# Editing a minibinder against a Panacea domain-containing protein

The target is a Panacea domain-containing protein from Bacillaceae.

Target sequence: MVKDILDISAALKKMYHSIYETTADFTEMKLHKMLYFAQKTHYMHFGEWLFNEDFEGWIHGPVNRKVRDAFVILPYNAITELTEKEEFTLREVTFEYGKYTAWELREMSHEEDAYKKSRVGLREDENGSEVINKQSIISDIRDNDYEDWNCEVH

Starting binder sequence: MENKEEKREKKREELEELWREIFKIQREIREILIRLRKKKRKKIDNGNNEEIKEEIKEIEEDLEKKFKEFYKIIREMIEVVEELEKE

A model of the two together, with the target as the first chain:
Amino acid sequence: MVKDILDISAALKKMYHSIYETTADFTEMKLHKMLYFAQKTHYMHFGEWLFNEDFEGWIHGPVNRKVRDAFVILPYNAITELTEKEEFTLREVTFEYGKYTAWELREMSHEEDAYKKSRVGLREDENGSEVINKQSIISDIRDNDYEDWNCEVH
Amino acid sequence: MENKEEKREKKREELEELWREIFKIQREIREILIRLRKKKRKKIDNGNNEEIKEEIKEIEEDLEKKFKEFYKIIREMIEVVEELEKE
């Protein structure tokens, strides 16, 4: 059963708190970008979506409106039972992407072809909200992505 | 007081070791997943080659075994964290 994006968001926040012992820098922008890369990573590993909700291509990167609306009340201590695959994905993403600033993650998301395609016909500073196509996210997956994750102590 | 503080310190040391084990096994699982993905692409390119199908099955069995190890370590870590939070 595919989880709701808010359940995943709460689990991600809890895992972030567990790994970094704080959520002070767990901003809305950082959450959105980490969710985007979690979705991509999960599909890369398992051929499955972590959640069914879509992202929109906003000026500062991928955004989900449900997450945006709920961020202020998102708990860090929710009890969410994760499958083995979900646990694996969220831990990898928290460790490998959580170490970056929100700005760095924004820049990384802007390099994704799926994001760029949602911005076609828009200036860089122009508002837009086109859905980021799931097939385009799949096309961004490369065979050697993540090969050097966890190779170094950080 | 001594036993209580000493017990908590040992639990913290145990937690640090479990983190290192999780880090290591996640790397191992990722390597298996990369191998599996590359082999599945080869299968698509070369049709239903029986040798490739056998290799994929073996990789999938390795993956299942490693996920069982991963989940066991995660459950152990959660138990330690819960004990530390209860005081």

All structures and binding effects described here are computed rather than measured.

## Round 1: Y71S

In the model, does Y71S tighten or loosen the complex?

Result: It tightens it, and this variant becomes the reference, the best design so far, on which further edits build. On binder helix 2, Y71 rests against target E84, whereas S71 hydrogen-bonds to it. A small hydroxyl side chain may suit this acidic neighbour better than a bulky ring.

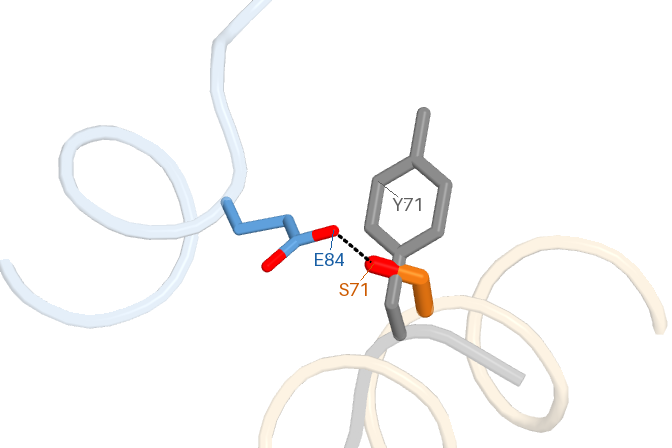
Y71S beside target E84, with the old side chain gray, the new one orange and target residues blue. Throughout, dashed lines are the polar contacts of just the one model drawn; the discussion ignores those that don't recur across predictions.

## Round 2: I22L and R30F

Is the I22L, R30F variant predicted to bind more strongly or more weakly than the reference?

Result: Far more weakly, with no reliable bound structure. On helix 1, I22 only grazes target R91, but R30 forms a salt bridge with target E92 and a hydrogen bond to Y146. Phenylalanine can replace neither, though the two edits' effects cannot be separated.

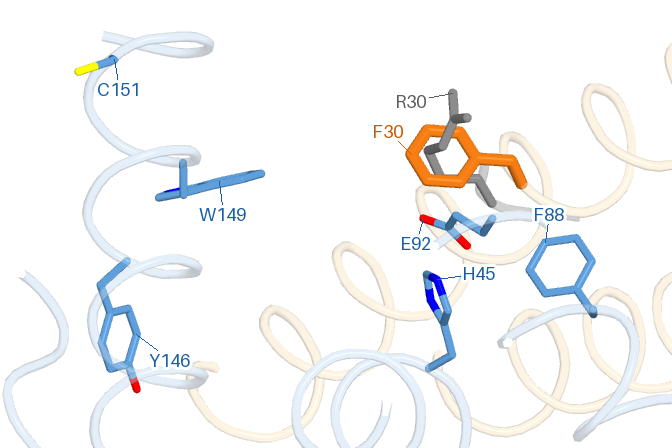
R30F among target F88, E92, Y146 and W149.

## Round 3: F23E, I34L and R37S

True or false: F23E, I34L and R37S together cost predicted binding.

Result: True, and so heavily that the binder's placement becomes uncertain. In the reference, these helix 1 residues all touch the target: F23 at F95, C151 and V153, I34 at Y146 and E147, and R37 at M44 and the backbone of R142 and D143. Both nonpolar packing and hydrogen bonding may suffer.

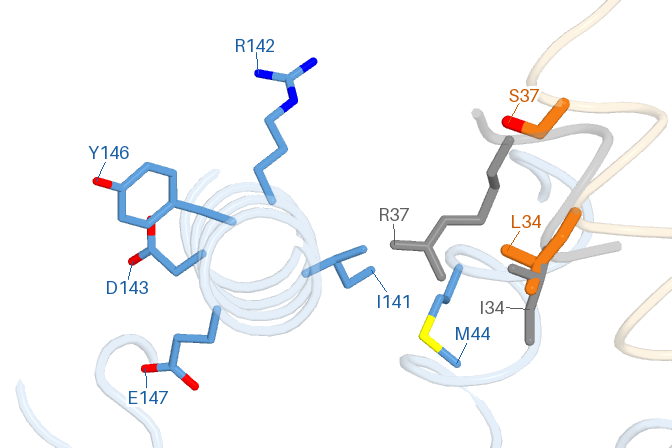
R37S and I34L near target M44, R142, D143, Y146 and E147.

## Round 4: F23L and R37Q

Do F23L and R37Q make the modelled complex tighter or looser?

Result: Looser. L23 keeps target F95 but loses C151 and V153. Q37 hydrogen-bonds to the target backbone at H45 instead of R142 and D143, and leans on Y146. The smaller nonpolar surface, the lost positive charge or both could be responsible.

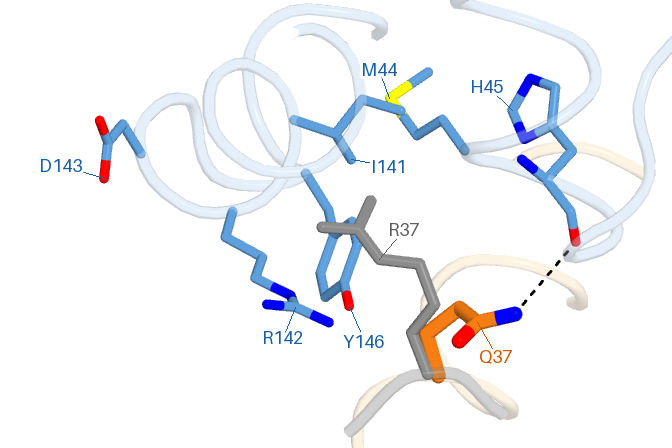
R37Q with target H45, R142, D143 and Y146.

## Round 5: R30H, R37V and R41K

Should R30H, R37V and R41K give a stronger binder or a weaker one?

Result: A much weaker one is predicted, with no trustworthy placement. In the reference, these helix 1 arginines engage target acids: R30 pairs with E92, R41 with D143, and R37 bonds to the D143 backbone. Shortening all three and removing charge plausibly dismantles this arrangement.

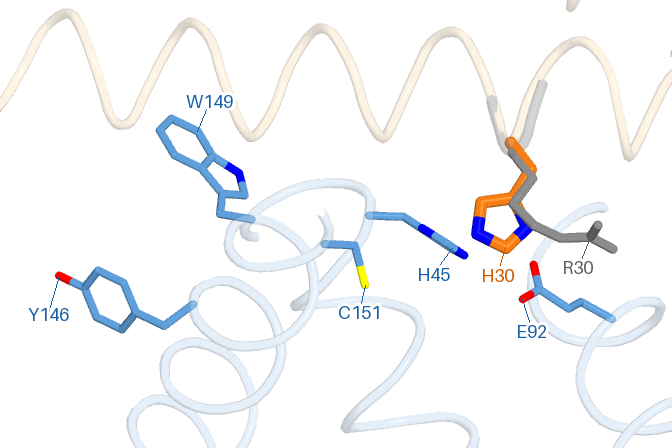
R30H near target H45, E92, Y146 and W149.

## Round 6: F70E

True or false: F70E weakens computed binding.

Result: False; it stays about level, and the reference keeps F70. This helix 2 ring lies against target E87, F88 and R91, while E70 forms a salt bridge with R91. The binder shifts, and its Q26 gains hydrogen bonds, so new polar contacts may offset lost packing.

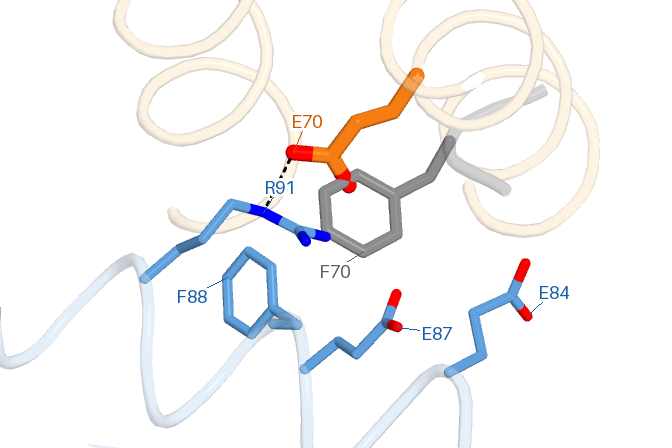
F70E beside target E87, F88 and R91.

## Round 7: I44E

Does I44E tighten or loosen the predicted complex?

Result: It tightens it, and E44 is carried forward. I44, on helix 1, has no lasting target contact, but glutamate forms a salt bridge with target R142. This added charge pair probably helps. The binder also moves, pairing its R30 with target E96 and its R37 with target D145.

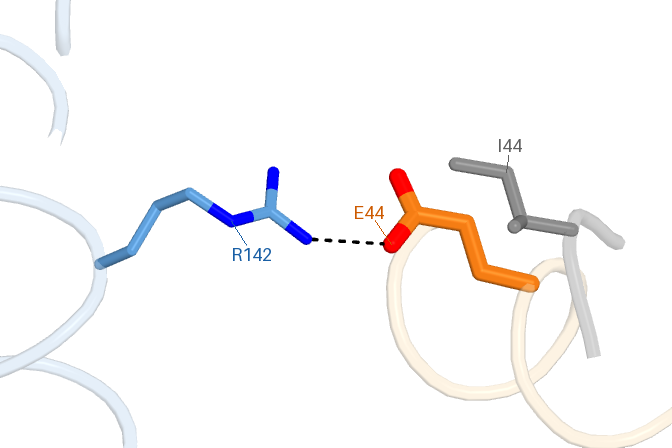
I44E beside target R142.

## Round 8: F23R

Is the F23R variant a stronger or weaker binder in the model?

Result: A weaker one. R23 still touches target F95 and adds a salt bridge to E96, but the binder shifts, and its R30 and R37 lose their bridges to target E96 and D145. The new arginine may compete with R30 for the same partner.

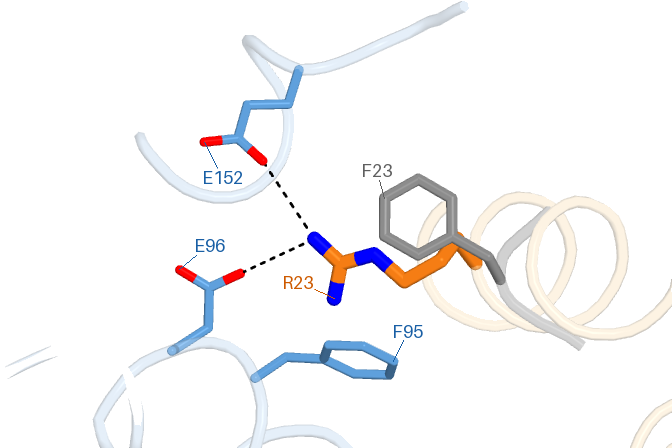
F23R with target F95, E96 and E152.

## Round 9: L33Q, R37L and E44L

True or false: L33Q, R37L and E44L reduce expected binding.

Result: True, sharply, and no dependable complex emerges. In the reference, L33 on helix 1 nestles against target H45, F46 and F88, while R37 and E44 pair with target D145 and R142. The edits put a polar group at an aromatic patch and remove both charges; any of these changes could hurt.

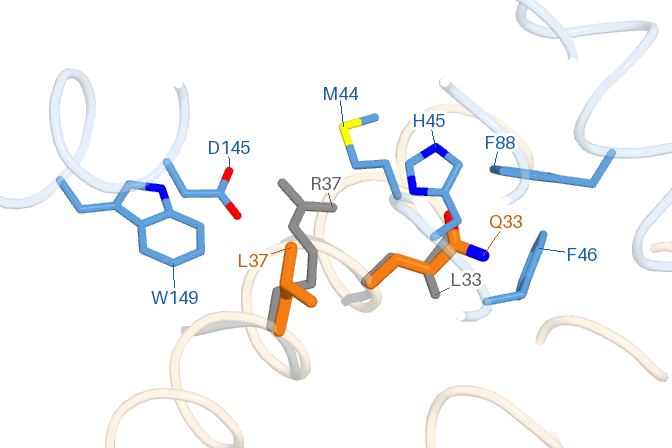
L33Q and R37L, laid onto the earlier design's pose, near target H45, F46, F88 and D145.

## Round 10: I22V

Is the computed complex tighter or looser with I22V?

Result: Neither; it is essentially unchanged, and I22 stays. Both side chains only brush target R91, so trimming one carbon probably removes little of use.

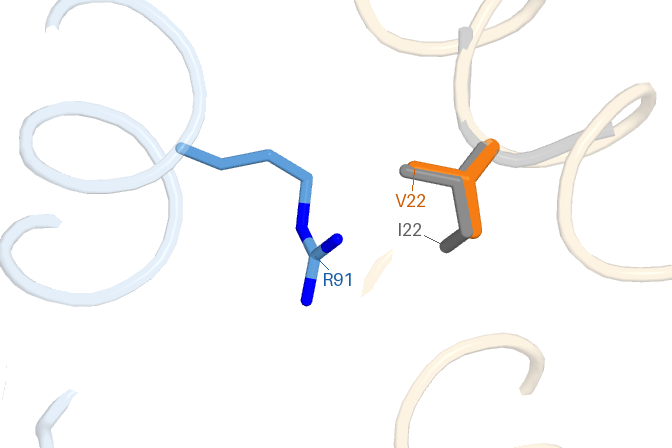
I22V near target R91.

## Round 11: W19M and F67L

Do W19M and F67L yield a stronger or weaker predicted binder?

Result: A stronger one, and both edits enter the reference. On helix 1, M19 keeps target F95 but gives up I19. On helix 2, L67 keeps target F46 and F88 but leaves E84. The binder resettles, with R30 bridging to target E92 and S71 bonding to target E87. Smaller nonpolar side chains may permit a better fit, though neither edit is tested alone.

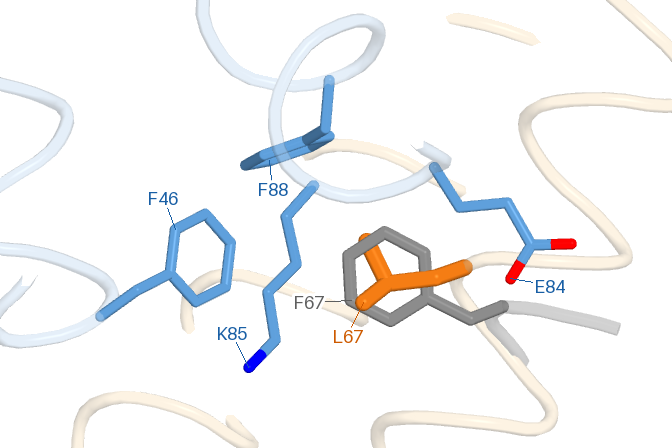
F67L among target F46, E84, K85 and F88.

## Round 12: M19D

True or false: M19D sacrifices some modelled binding.

Result: True. D19 forms a salt bridge with target R91, but binder positions 19, 22 and 23 all lose contact with target F95. The charge pair apparently cannot repay the loss of nonpolar cover around that ring.

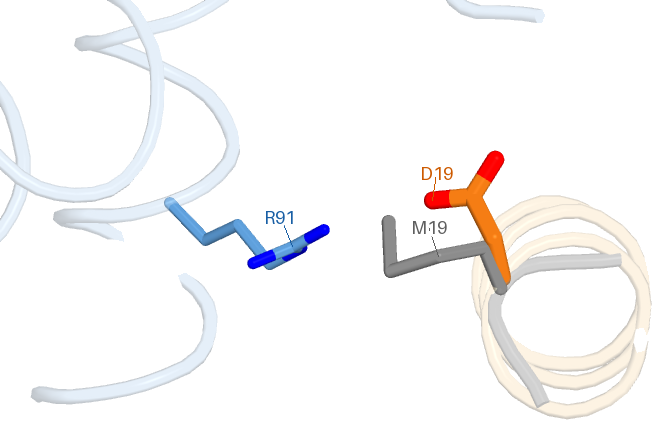
M19D near target R91, with the old binder laid onto the new pose.

## Round 13: R37Q, F70A and S71I

Do R37Q, F70A and S71I tighten or loosen the modelled complex?

Result: They loosen it greatly, leaving its geometry uncertain. In the reference, F70 covers target F88 and R91, S71 hydrogen-bonds to target E87, and R37 makes only glancing contacts. Losing the ring and the hydroxyl together may undermine helix 2, although R37Q could contribute too.

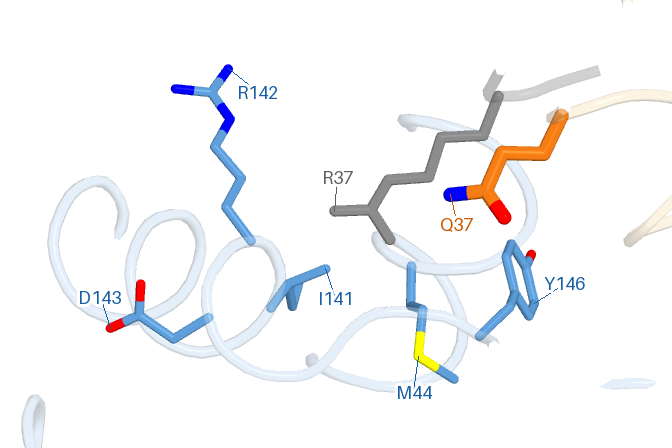
R37Q near target M44, R142, D143 and Y146.

## Round 14: R30I

Is the R30I variant expected to bind more strongly or more weakly?

Result: Neither; it is roughly equivalent, and R30 stays. Isoleucine gives up the salt bridge to target E92 but keeps W149 and adds F88 and Y146. Packing against these aromatic rings seems to compensate.

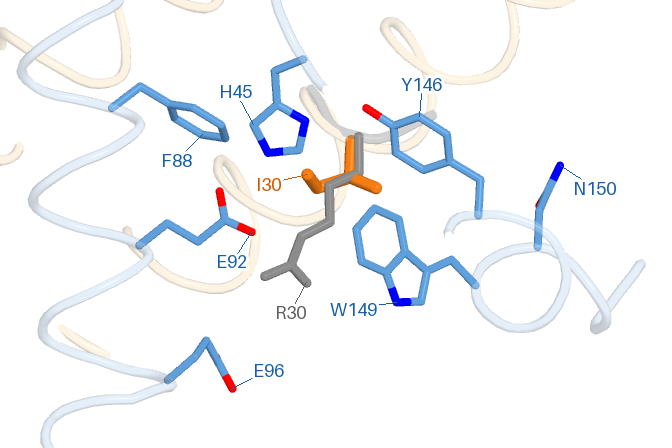
R30I among target F88, E92, Y146 and W149.

## Round 15: R30P

True or false: R30P lowers predicted binding.

Result: True, by a large margin. P30 touches target F88 instead of E92 and W149, and the binder shifts so that its M19, I22 and F23 leave target F95. Since isoleucine is tolerated here, lost charge alone is an unlikely cause. Proline lacks a backbone NH and probably distorts helix 1.

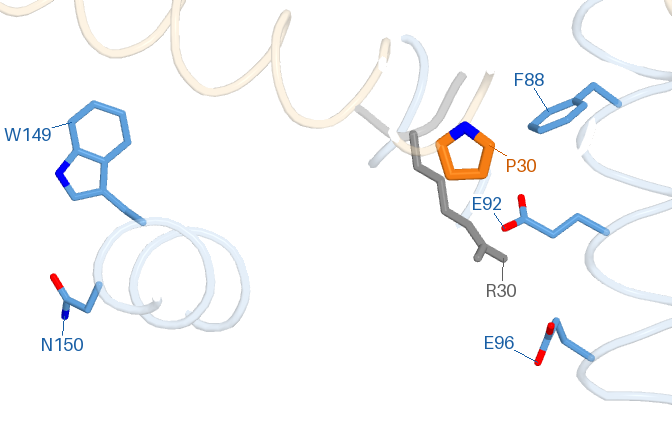
R30P near target F88, E92 and W149.

## Round 16: E31L

Does E31L tighten or loosen the computed complex?

Result: Neither to any clear degree, so the reference stands. Neither glutamate nor leucine at this helix 1 position holds a contact with the target, which probably explains the indifference.

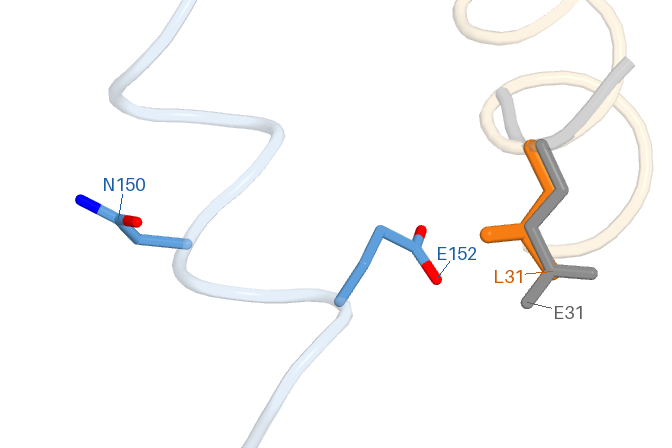
E31L with target N150 and E152.

## Round 17: Q26H, K68H and I74G

With Q26H, K68H and I74G, is the binder predicted to be stronger or weaker?

Result: Stronger, and all three edits are kept. On helix 1, H26 retains packing with target F88 and E92 and adds a hydrogen bond to E92. On helix 2, H68 exchanges a salt bridge with target E84 for a hydrogen bond, and G74 replaces packing against target R91 with a backbone hydrogen bond. Binder L33 also regains target F88. The new bonds may help, but no single edit can take the credit.

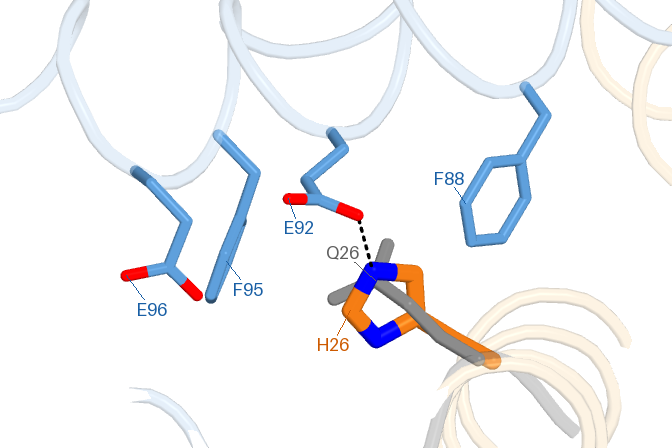
Q26H among target F88, E92, F95 and E96.

## The design with W19M, Q26H, I44E, F67L, K68H, Y71S and I74G

The round 17 variant is the best overall. Its interface is modelled with confidence, and it is predicted to bind far better than the starting design.

Final binder sequence: MENKEEKREKKREELEELMREIFKIHREIREILIRLRKKKRKKEDNGNNEEIKEEIKEIEEDLEKKLHEFSKIGREMIEVVEELEKE

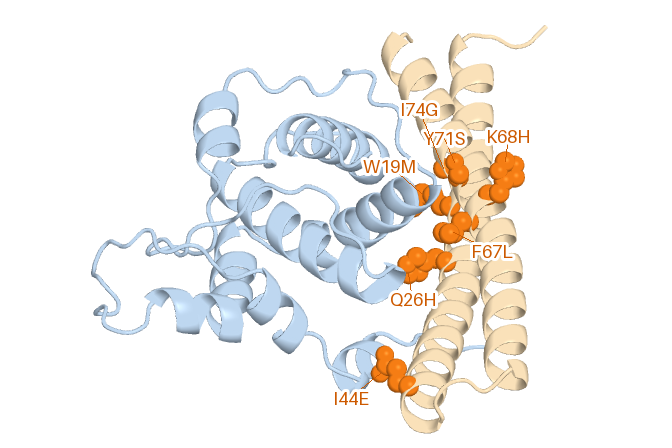
The whole final complex, with the target pale blue, the binder pale orange and side chains that differ from the start as orange spheres.

## What does this target want from a binder?

The predictions favor nonpolar side chains against the target's aromatic residues. Binder I29, L33, L67 and F70 gather around target F88, with L33 and L67 also covering target F46. Binder F23 meets target F95, and I34 meets target Y146. Greater bulk is not always preferred: methionine at 19 and leucine at 67 together outperform larger rings.

Around this core, the predictions favor matched polar partners. Binder H26 and R30 engage target E92, R37 and R41 pair with target D143, and H68 and S71 hydrogen-bond to target E84 and E87. The backbone of binder G74 bonds to target R91. Serine at 71 and glutamate at 44 are the only gains shown by single edits, although the bridge from E44 to target R142 is not among the final contacts.

Some binder positions allow alternatives: valine at 22, isoleucine at 30, leucine at 31 and glutamate at 70 each leave predicted binding about level. The models disfavor proline at 30 and charged replacements at 19 or 23, near target F95, even when a new salt bridge forms. Every variant replacing R37 also fares worse, always alongside other edits, so keeping that arginine is prudent though its own contribution is unresolved.